# Reworking a minibinder against a 2Fe-2S ferredoxin

The target is a 2Fe-2S ferredoxin from Pseudomonadota.

Target sequence: MSRHADDPAALYRCHVFCCVNQREEGHPRGCCADKGSVELREYMKAKAKEMGLKRVRINSSGCLDRCELGPSVVVYPEGVWYRCETKEDVDEVLKTHIRDGGRVRRLMMDAKE

Starting binder sequence: GEEELDEDSAREIRKIFRRAKKRLKKGEDPVAVLDDLLEELAPYDNGYLQQIFRQMKEDAKEKGMDESVLKILLIPLLDAMIEDLEDD

The predicted pose of the binder on its target:
Amino acid sequence: MSRHADDPAALYRCHVFCCVNQREEGHPRGCCADKGSVELREYMKAKAKEMGLKRVRINSSGCLDRCELGPSVVVYPEGVWYRCETKEDVDEVLKTHIRDGGRVRRLMMDAKE
Amino acid sequence: GEEELDEDSAREIRKIFRRAKKRLKKGEDPVAVLDDLLEELAPYDNGYLQQIFRQMKEDAKEKGMDESVLKILLIPLLDAMIEDLEDD
Repeated sequence: MSRHADDPAALYRCHVFCCVNQREEGHPRGCCADKGSVELREYMKAKAKEMGLKRVRINSSGCLDRCELGPSVVVYPEGVWYRCETKEDVDEVLKTHIRDGGRVRRLMMDAKE
Repeated sequence: GEEELDEDSAREIRKIFRRAKKRLKKGEDPVAVLDDLLEELAPYDNGYLQQIFRQMKEDAKEKGMDESVLKILLIPLLDAMIEDLEDD
């Protein structure tokens, strides 16, 4: 019997998507890359490794239709969307949500209830 | 590498993922592709993949995202999953 069929630990436990969408300079909506999302994603990936987080994949994505609100980060399977503008914001998401199972309410992007 | 992996199951799952990705790139409805993924993976799925795909479907509806945003999330997810199943 294959371990991966019965053991979710053999697959990534969660997927984080960091918007690194790049648009032409001066685009009315801007882009996450111009707001520093590429550097933040690189930092997040390195920090997750330093923290020893297991089965967490930090992925790049295109436009998540939230560029004007700041760099977008979404965590699955929970479906929680964050705006992360600084390394401190990324640290808090990694520690409070991904490691500890909580939420960083001040960073959450809620469309509507 | 993990020599305990079921290579036949991994090949079938990769085929399922590659087929889904091709359909998305052809412009097929991402919700229909997701529904087929959930059905095709049932013999192999331990609930983890279903939770992700169901949550993405729900996010598309609840957060005011159109179906193109769903495609933008699905393609890199499928790429990552295919990479995790490939031999090096």

All structures here are computed models, and their effects on binding are predicted rather than measured.

## The hydrophobic centre and the loop at binder position 48

The first variant makes I72F, L73M and L77D in the binder's fourth helix. Ile72 lies against target Gly62 and Cys63, Leu73 against target Phe17, Leu64 and Tyr76, and Leu77 against target His15 and Phe17. Modeling suggests that the binder loses affinity, so the starting design remains the incumbent. No reliable complex emerges. Burying a carboxylate beside target Phe17 is the likeliest problem, though the edits cannot be separated.

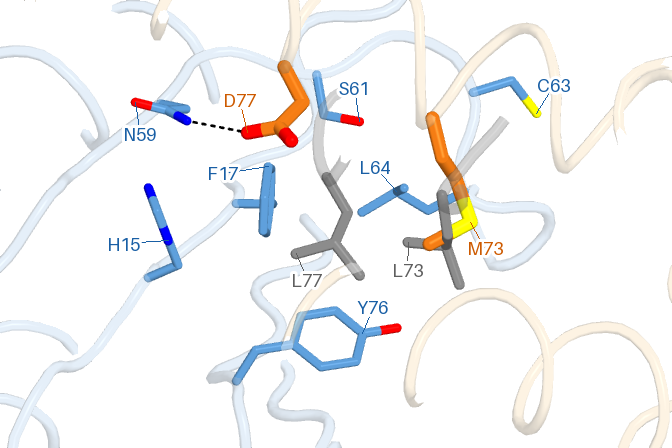
L73M and L77D near target His15, Phe17 and Tyr76, with old side chains gray, new ones orange and target residues blue. These views use one predicted model apiece and draw its polar contacts as dashes; the text goes by what most predictions agree on, which may be fewer bonds.

Next come Y48F and M56Q. Binder Tyr48 rests on target Tyr12 and Arg13, and binder Met56 on target Phe17 and Tyr76. Incorporating the pair is predicted to reduce affinity, and the binder's placement becomes uncertain. A polar amide probably suits those two rings less well than methionine, although the missing hydroxyl may also matter.

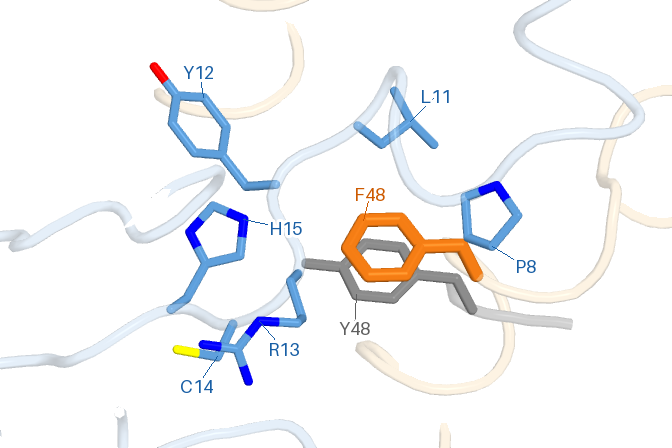
Y48F, laid onto the incumbent's pose, near target Tyr12 and Arg13.

Another variant combines N46K, Y48R, M65Y and I72V. Binder Asn46 has no stable partner, while Tyr48, Met65 and Ile72 sit at target Tyr12, Trp81 and Gly62, respectively. Predicted affinity stands about level with the incumbent's, and the edits are dropped. Arg48 forms a salt bridge with target Asp7, Tyr65 hydrogen-bonds to target Trp81, and Val72 meets target Ser61 and Gly62. The new contacts may simply replace the old.

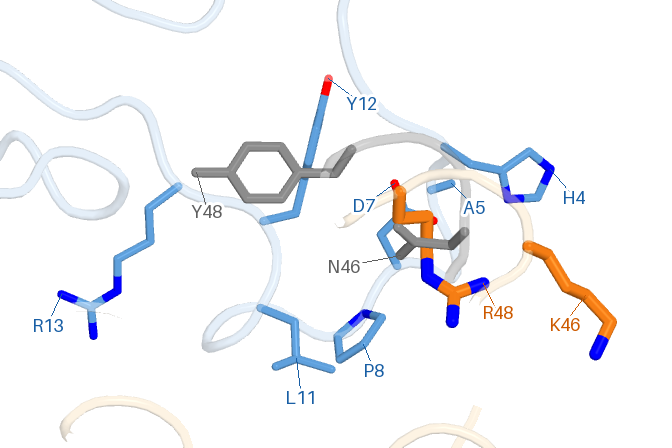
Y48R and N46K near target Asp7, Pro8 and Tyr12.

I13V changes a binder residue outside the interface, while D59S replaces an aspartate that hydrogen-bonds to target Tyr76 and Trp81. With both, the models indicate weaker binding and give no dependable arrangement. Serine is probably too short to reach those donors.

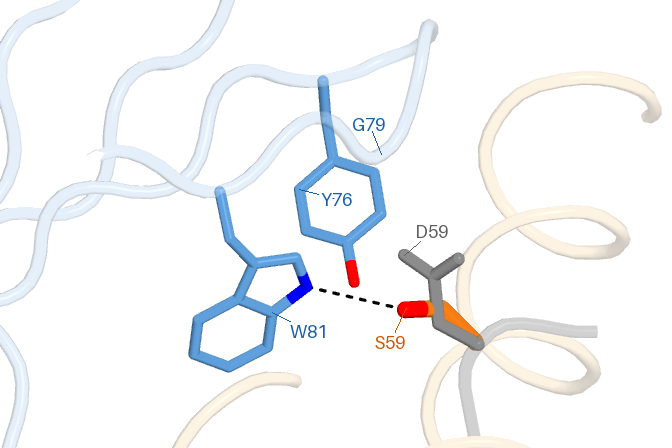
D59S beside target Tyr76, Gly79 and Trp81.

L5H, Y48M, K63M and L73S follow. Binder Leu5 has no lasting contact, Tyr48 lies on target Tyr12 and Arg13, Lys63 on target Trp81, and Leu73 in the patch around target Phe17. These edits are expected to reduce affinity. Without a trustworthy pose I can only infer the cause, but serine would leave that hydrophobic patch poorly filled.

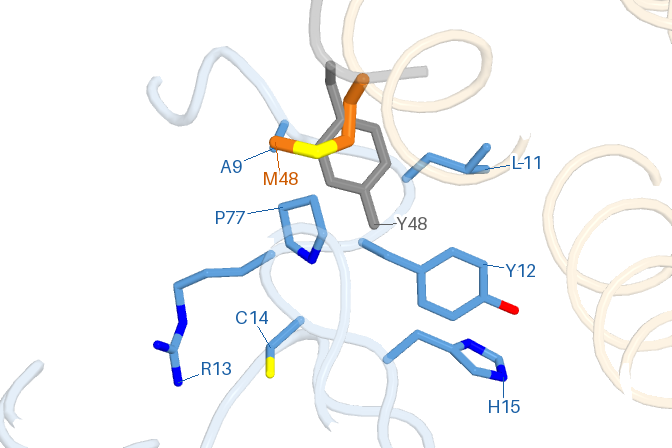
Y48M near target Tyr12, Arg13 and His15.

E4F alters a binder glutamate without a regular partner, and Y48H changes the ring lying on target Tyr12 and Arg13. Computed affinity is about level, so the incumbent stays. Phe4 reaches target Pro8, while His48 hydrogen-bonds to the target's Tyr12 backbone and still touches Arg13. Tyrosine therefore seems replaceable at position 48.

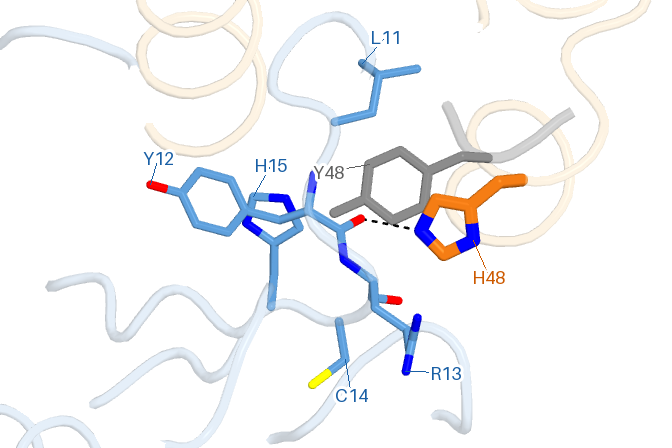
Y48H beside target Tyr12 and Arg13.

## Helix 4 and the target loop at Gly62

The next variant carries D6S, K63Q, I72Y and D84F. Binder Asp6 makes no consistent contact, Lys63 touches target Trp81, Ile72 touches target Gly62 and Cys63, and Asp84 pairs with target Arg57. Modeling points to a loss of affinity, with no well-defined complex. Removing the salt bridge or crowding the target loop with tyrosine could be responsible.

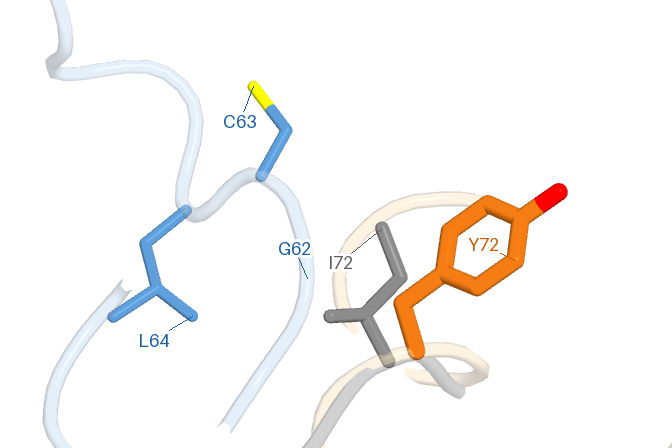
I72Y, laid onto the incumbent's pose, by target Gly62, Cys63 and Leu64.

E3D shortens a binder side chain with no settled partner, and I72N replaces the isoleucine against target Gly62 and Cys63. Incorporating them is predicted to boost affinity, and this variant becomes the incumbent. Asn72 stays against target Gly62 and hydrogen-bonds to the Cys63 backbone. Elsewhere, binder Leu49 and Asp84 pick up target Leu11 and Ala10. Since Asp3 only approaches a like charge, target Asp6, the likelier benefit is an amide satisfying exposed loop backbone, though neither edit is tested alone.

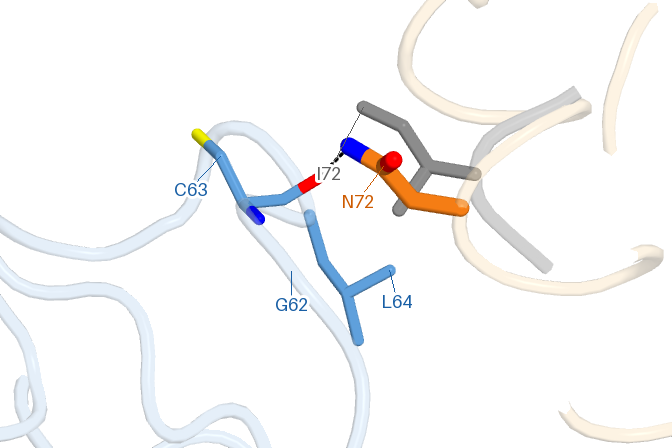
I72N against target Gly62, Cys63 and Leu64.

L73F, A80I, M81P and E83R all fall in helix 4. Leu73 sits on target Phe17, Leu64 and Tyr76, Met81 touches target His15, and Ala80 and Glu83 meet target Arg57, the latter through a salt bridge. Predicted affinity falls below the incumbent's. The binder shifts, and Phe73 additionally reaches target Val74 and Trp81, but Pro81 and Arg83 hold no contacts. A proline within the helix and the lost ion pair probably outweigh any extra packing.

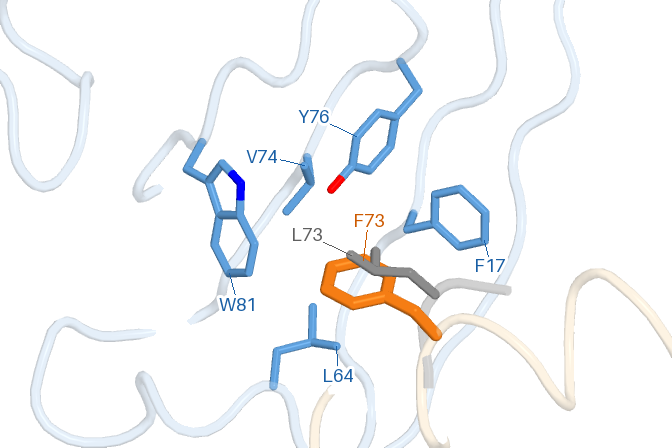
L73F among target Phe17, Leu64, Val74, Tyr76 and Trp81.

## The rims at target Leu11 and Trp81

Now take L5I, Q51R, P76T and D84N. Binder Leu5 grazes target Asp6 and Leu11, Gln51 rests on target Pro77, Pro76 on target Phe17, and Asp84 pairs with target Arg13 and Arg57. Modeling suggests that affinity is retained, and the incumbent is kept. In a shifted pose, Ile5 makes a main-chain hydrogen bond to target Ala9, and Asn84 bonds to the backbone of target Ala10 and Tyr12. These gains may offset the lost salt bridges and binder Asn46's departure from target Tyr12.

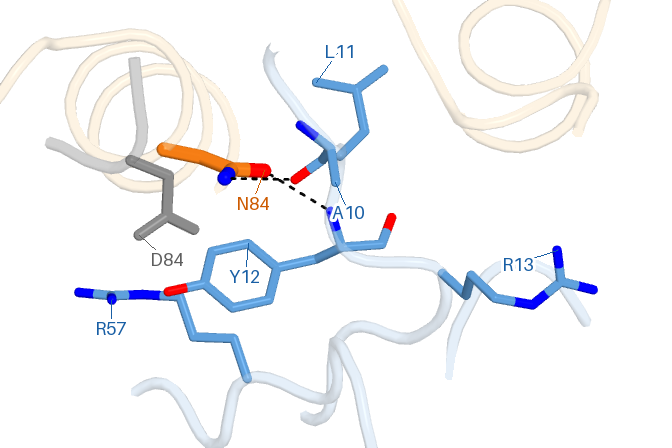
D84N near target Ala10, Tyr12, Arg13 and Arg57.

Q51R returns with K63R, D84E and L85M. Gln51 touches target Pro77, Lys63 lies on target Trp81 and Ala111, Asp84 bridges the same two arginines, and Leu85 has no firm partner. This set is predicted to raise affinity and is carried forward. As the binder repositions, Arg63 keeps its packing and hydrogen-bonds to the target's Met109 backbone, while its own backbone bonds to target Arg66. Glu84 trades the salt bridges for packing on target Leu11 and Tyr12. Arg51 adds no partner, so I suspect the guanidinium at 63, without proof.

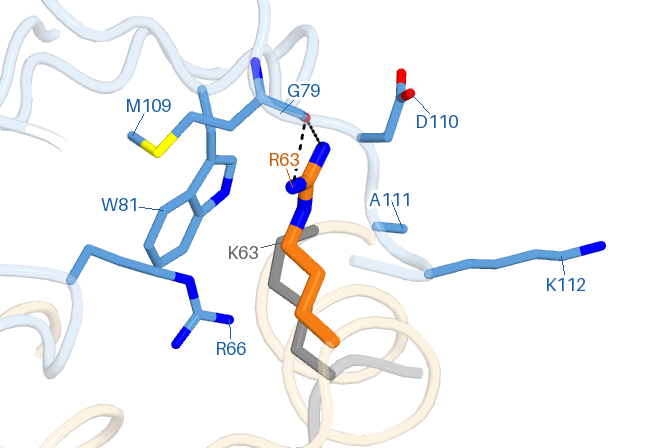
K63R near target Arg66, Trp81, Met109 and Ala111.

E83Q and E84K remove two binder acids, one paired with target Arg57 and the other lying on target Leu11 and Tyr12. Modelled affinity stands roughly level with the incumbent's, and neither edit is kept. The pose moves, leaving Gln83 just brushing target Arg57, while Lys84 retains the packing. The salt bridge may be worth little, or its loss may be balanced by binder Glu4 and Asp66 leaving nearby target acids.

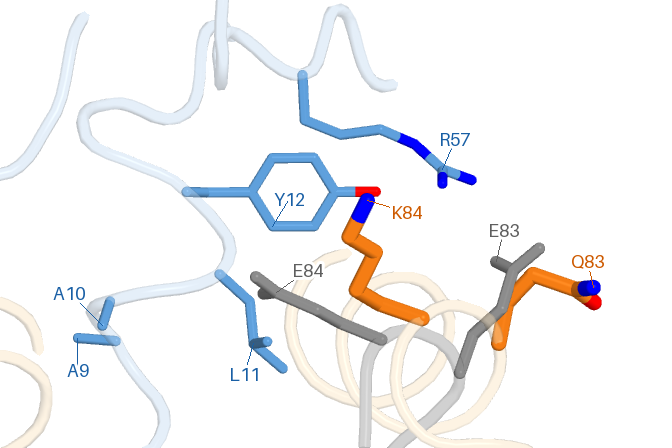
E84K and E83Q near target Leu11, Tyr12 and Arg57.

D3E and M85L restore two starting residues, where binder Asp3 now lacks a partner and Met85 skims target Leu11. The models suggest essentially unchanged affinity, so the incumbent holds. Glu3 remains free and Leu85 settles against target Leu11. This supports the view that E3D and L85M contribute little to the earlier gains.

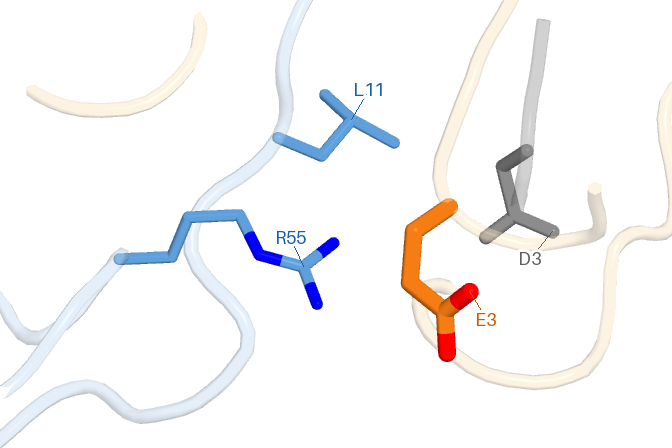
D3E with target Leu11 and Arg55.

## The face over target Phe17 and Pro77, and its flanking loops

The following variant brings R63Y, P76F, L77F and E84R. Arg63 hydrogen-bonds to target Met109 and Arg66, binder Pro76 and Leu77 both cover target Phe17, and Glu84 lies on target Leu11 and Tyr12. Incorporating these is predicted to reduce affinity sharply. Tyr63 keeps the packing but loses the hydrogen bonds, Phe76 leaves target Phe17 to lie on Ser60 and Ser61, and Arg84 releases target Leu11. Phe77 keeps its neighbours. Lost polar anchoring and excess bulk at the centre are plausible causes.

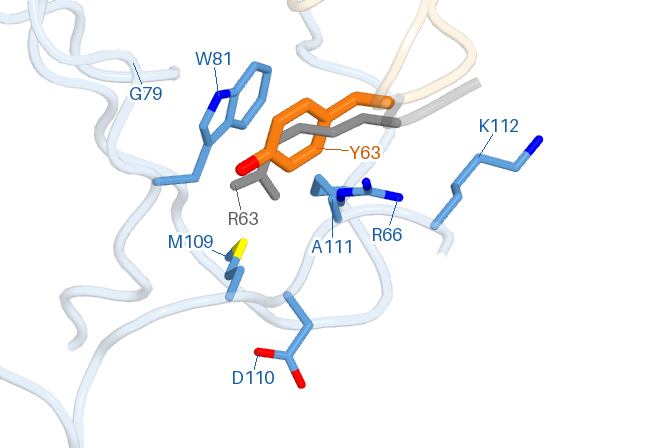
R63Y near target Arg66, Trp81, Met109 and Ala111.

D3V, N72P and L77R change a free binder aspartate, the asparagine bonded to target Cys63, and the leucine on target His15 and Phe17. Predicted affinity stands far below the incumbent's, and the models find no convincing way to dock the binder. Proline cannot supply the amide's hydrogen bond and may distort the helix. Arginine, like aspartate earlier, probably pays for bringing charge onto an aromatic surface.

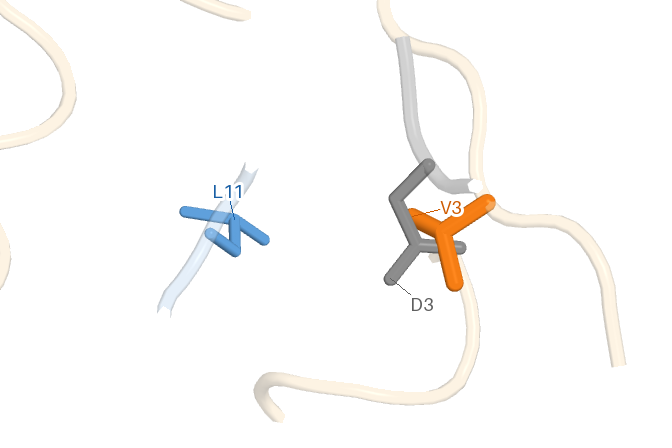
D3V, laid onto the incumbent's pose, with target Leu11.

Of E7P, I52A and D88Q, only I52A alters a contact, that of binder Ile52 with target Pro77. Modeling suggests a gain in affinity, making this the incumbent. Ala52 still touches target Pro77, and the other two positions stay clear. Binder Glu4 moves away from target Asp7, perhaps easing repulsion, but binder Tyr48 and Asp59 lose hydrogen bonds to target Tyr12 and Trp81. The contacts do not really explain the gain.

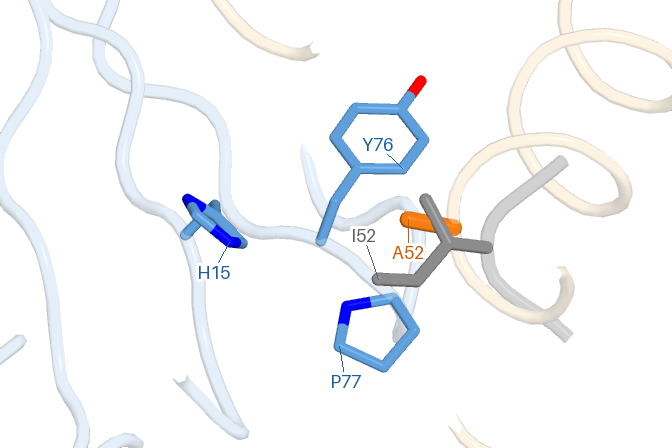
I52A beside target His15, Tyr76 and Pro77.

E4V, A52S, G64E and D87N change that alanine on target Pro77 and three binder loop residues without persistent contacts. Together they are expected to boost affinity, and all are carried forward. The binder shifts, placing Val4 on target Pro8 and Leu5 on target Leu11, while Glu84 hydrogen-bonds to target His15. Ser52 stays on target Pro77. Nonpolar packing against the target's N-terminal loop may help, though no edit is isolated.

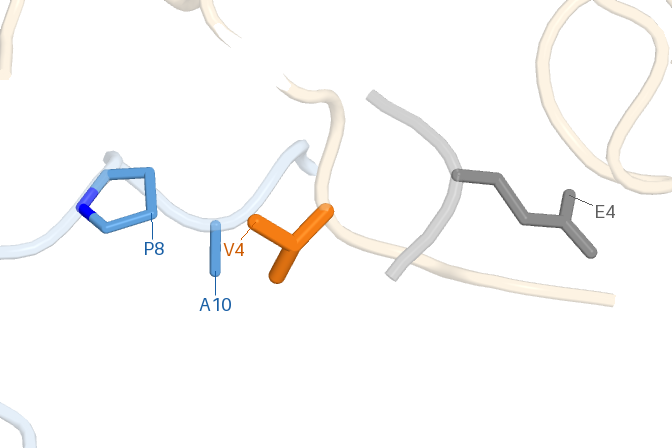
E4V near target Pro8 and Ala10, with the old binder laid onto the new pose.

M65R, P76E, M81Q and E83I come together. Met65 rests on target Trp81, Pro76 on target Phe17, Met81 lightly on target His15, and Glu83 pairs with target Arg57. Computed affinity lands far below the incumbent's. Arg65 bonds to the backbone of target Leu64 and Glu113 but approaches target Arg66, and Glu76 puts an acid on target Phe17. Ile83 loses the salt bridge, and binder Glu84 its bond to target His15. Poorly placed charges probably compound those losses.

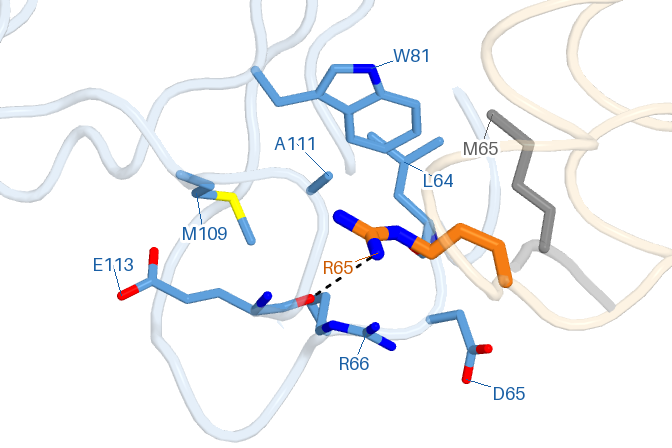
M65R near target Leu64, Arg66, Trp81 and Glu113.

## The whole interface

The best design is the variant that adds E4V, A52S, G64E and D87N. It has a confidently modelled interface and far higher predicted affinity than the start. In all, it carries E3D, E4V, E7P, Q51R, I52S, K63R, G64E, I72N, D84E, L85M, D87N and D88Q.

Final binder sequence: GEDVLDPDSAREIRKIFRRAKKRLKKGEDPVAVLDDLLEELAPYDNGYLQRSFRQMKEDAKEREMDESVLKNLLIPLLDAMIEEMENQ

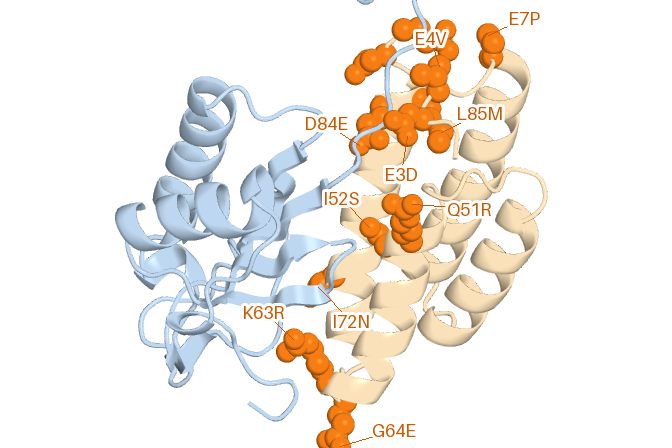
The final complex, with the target pale blue, the binder pale orange and side chains that differ from the start as orange spheres.

Because the edits come in groups, preferences at single positions remain inferences. The predictions favor a nonpolar centre of moderate size, with binder Met56, Leu73, Pro76 and Leu77 covering target Phe17 and its neighbours. Around it they favor polar groups with the reach to hydrogen-bond: Asp59 to target Tyr76, Asn72 to the target's Cys63 backbone, and Arg63 to the backbone of target Met109 and Asp110.

The edges appear more forgiving. A small residue suffices at binder position 52, valine at 4 suits target Pro8, and position 48 can accommodate histidine or arginine. Binder Glu83 and Glu84 engage target Arg57 and His15, although glutamine and lysine together are tolerated in an earlier design.

The predictions argue against charge at binder positions 76 and 77, polar replacements at 56 and 73, shortening Asp59, large rings at 72 or 76, and new prolines within helix 4.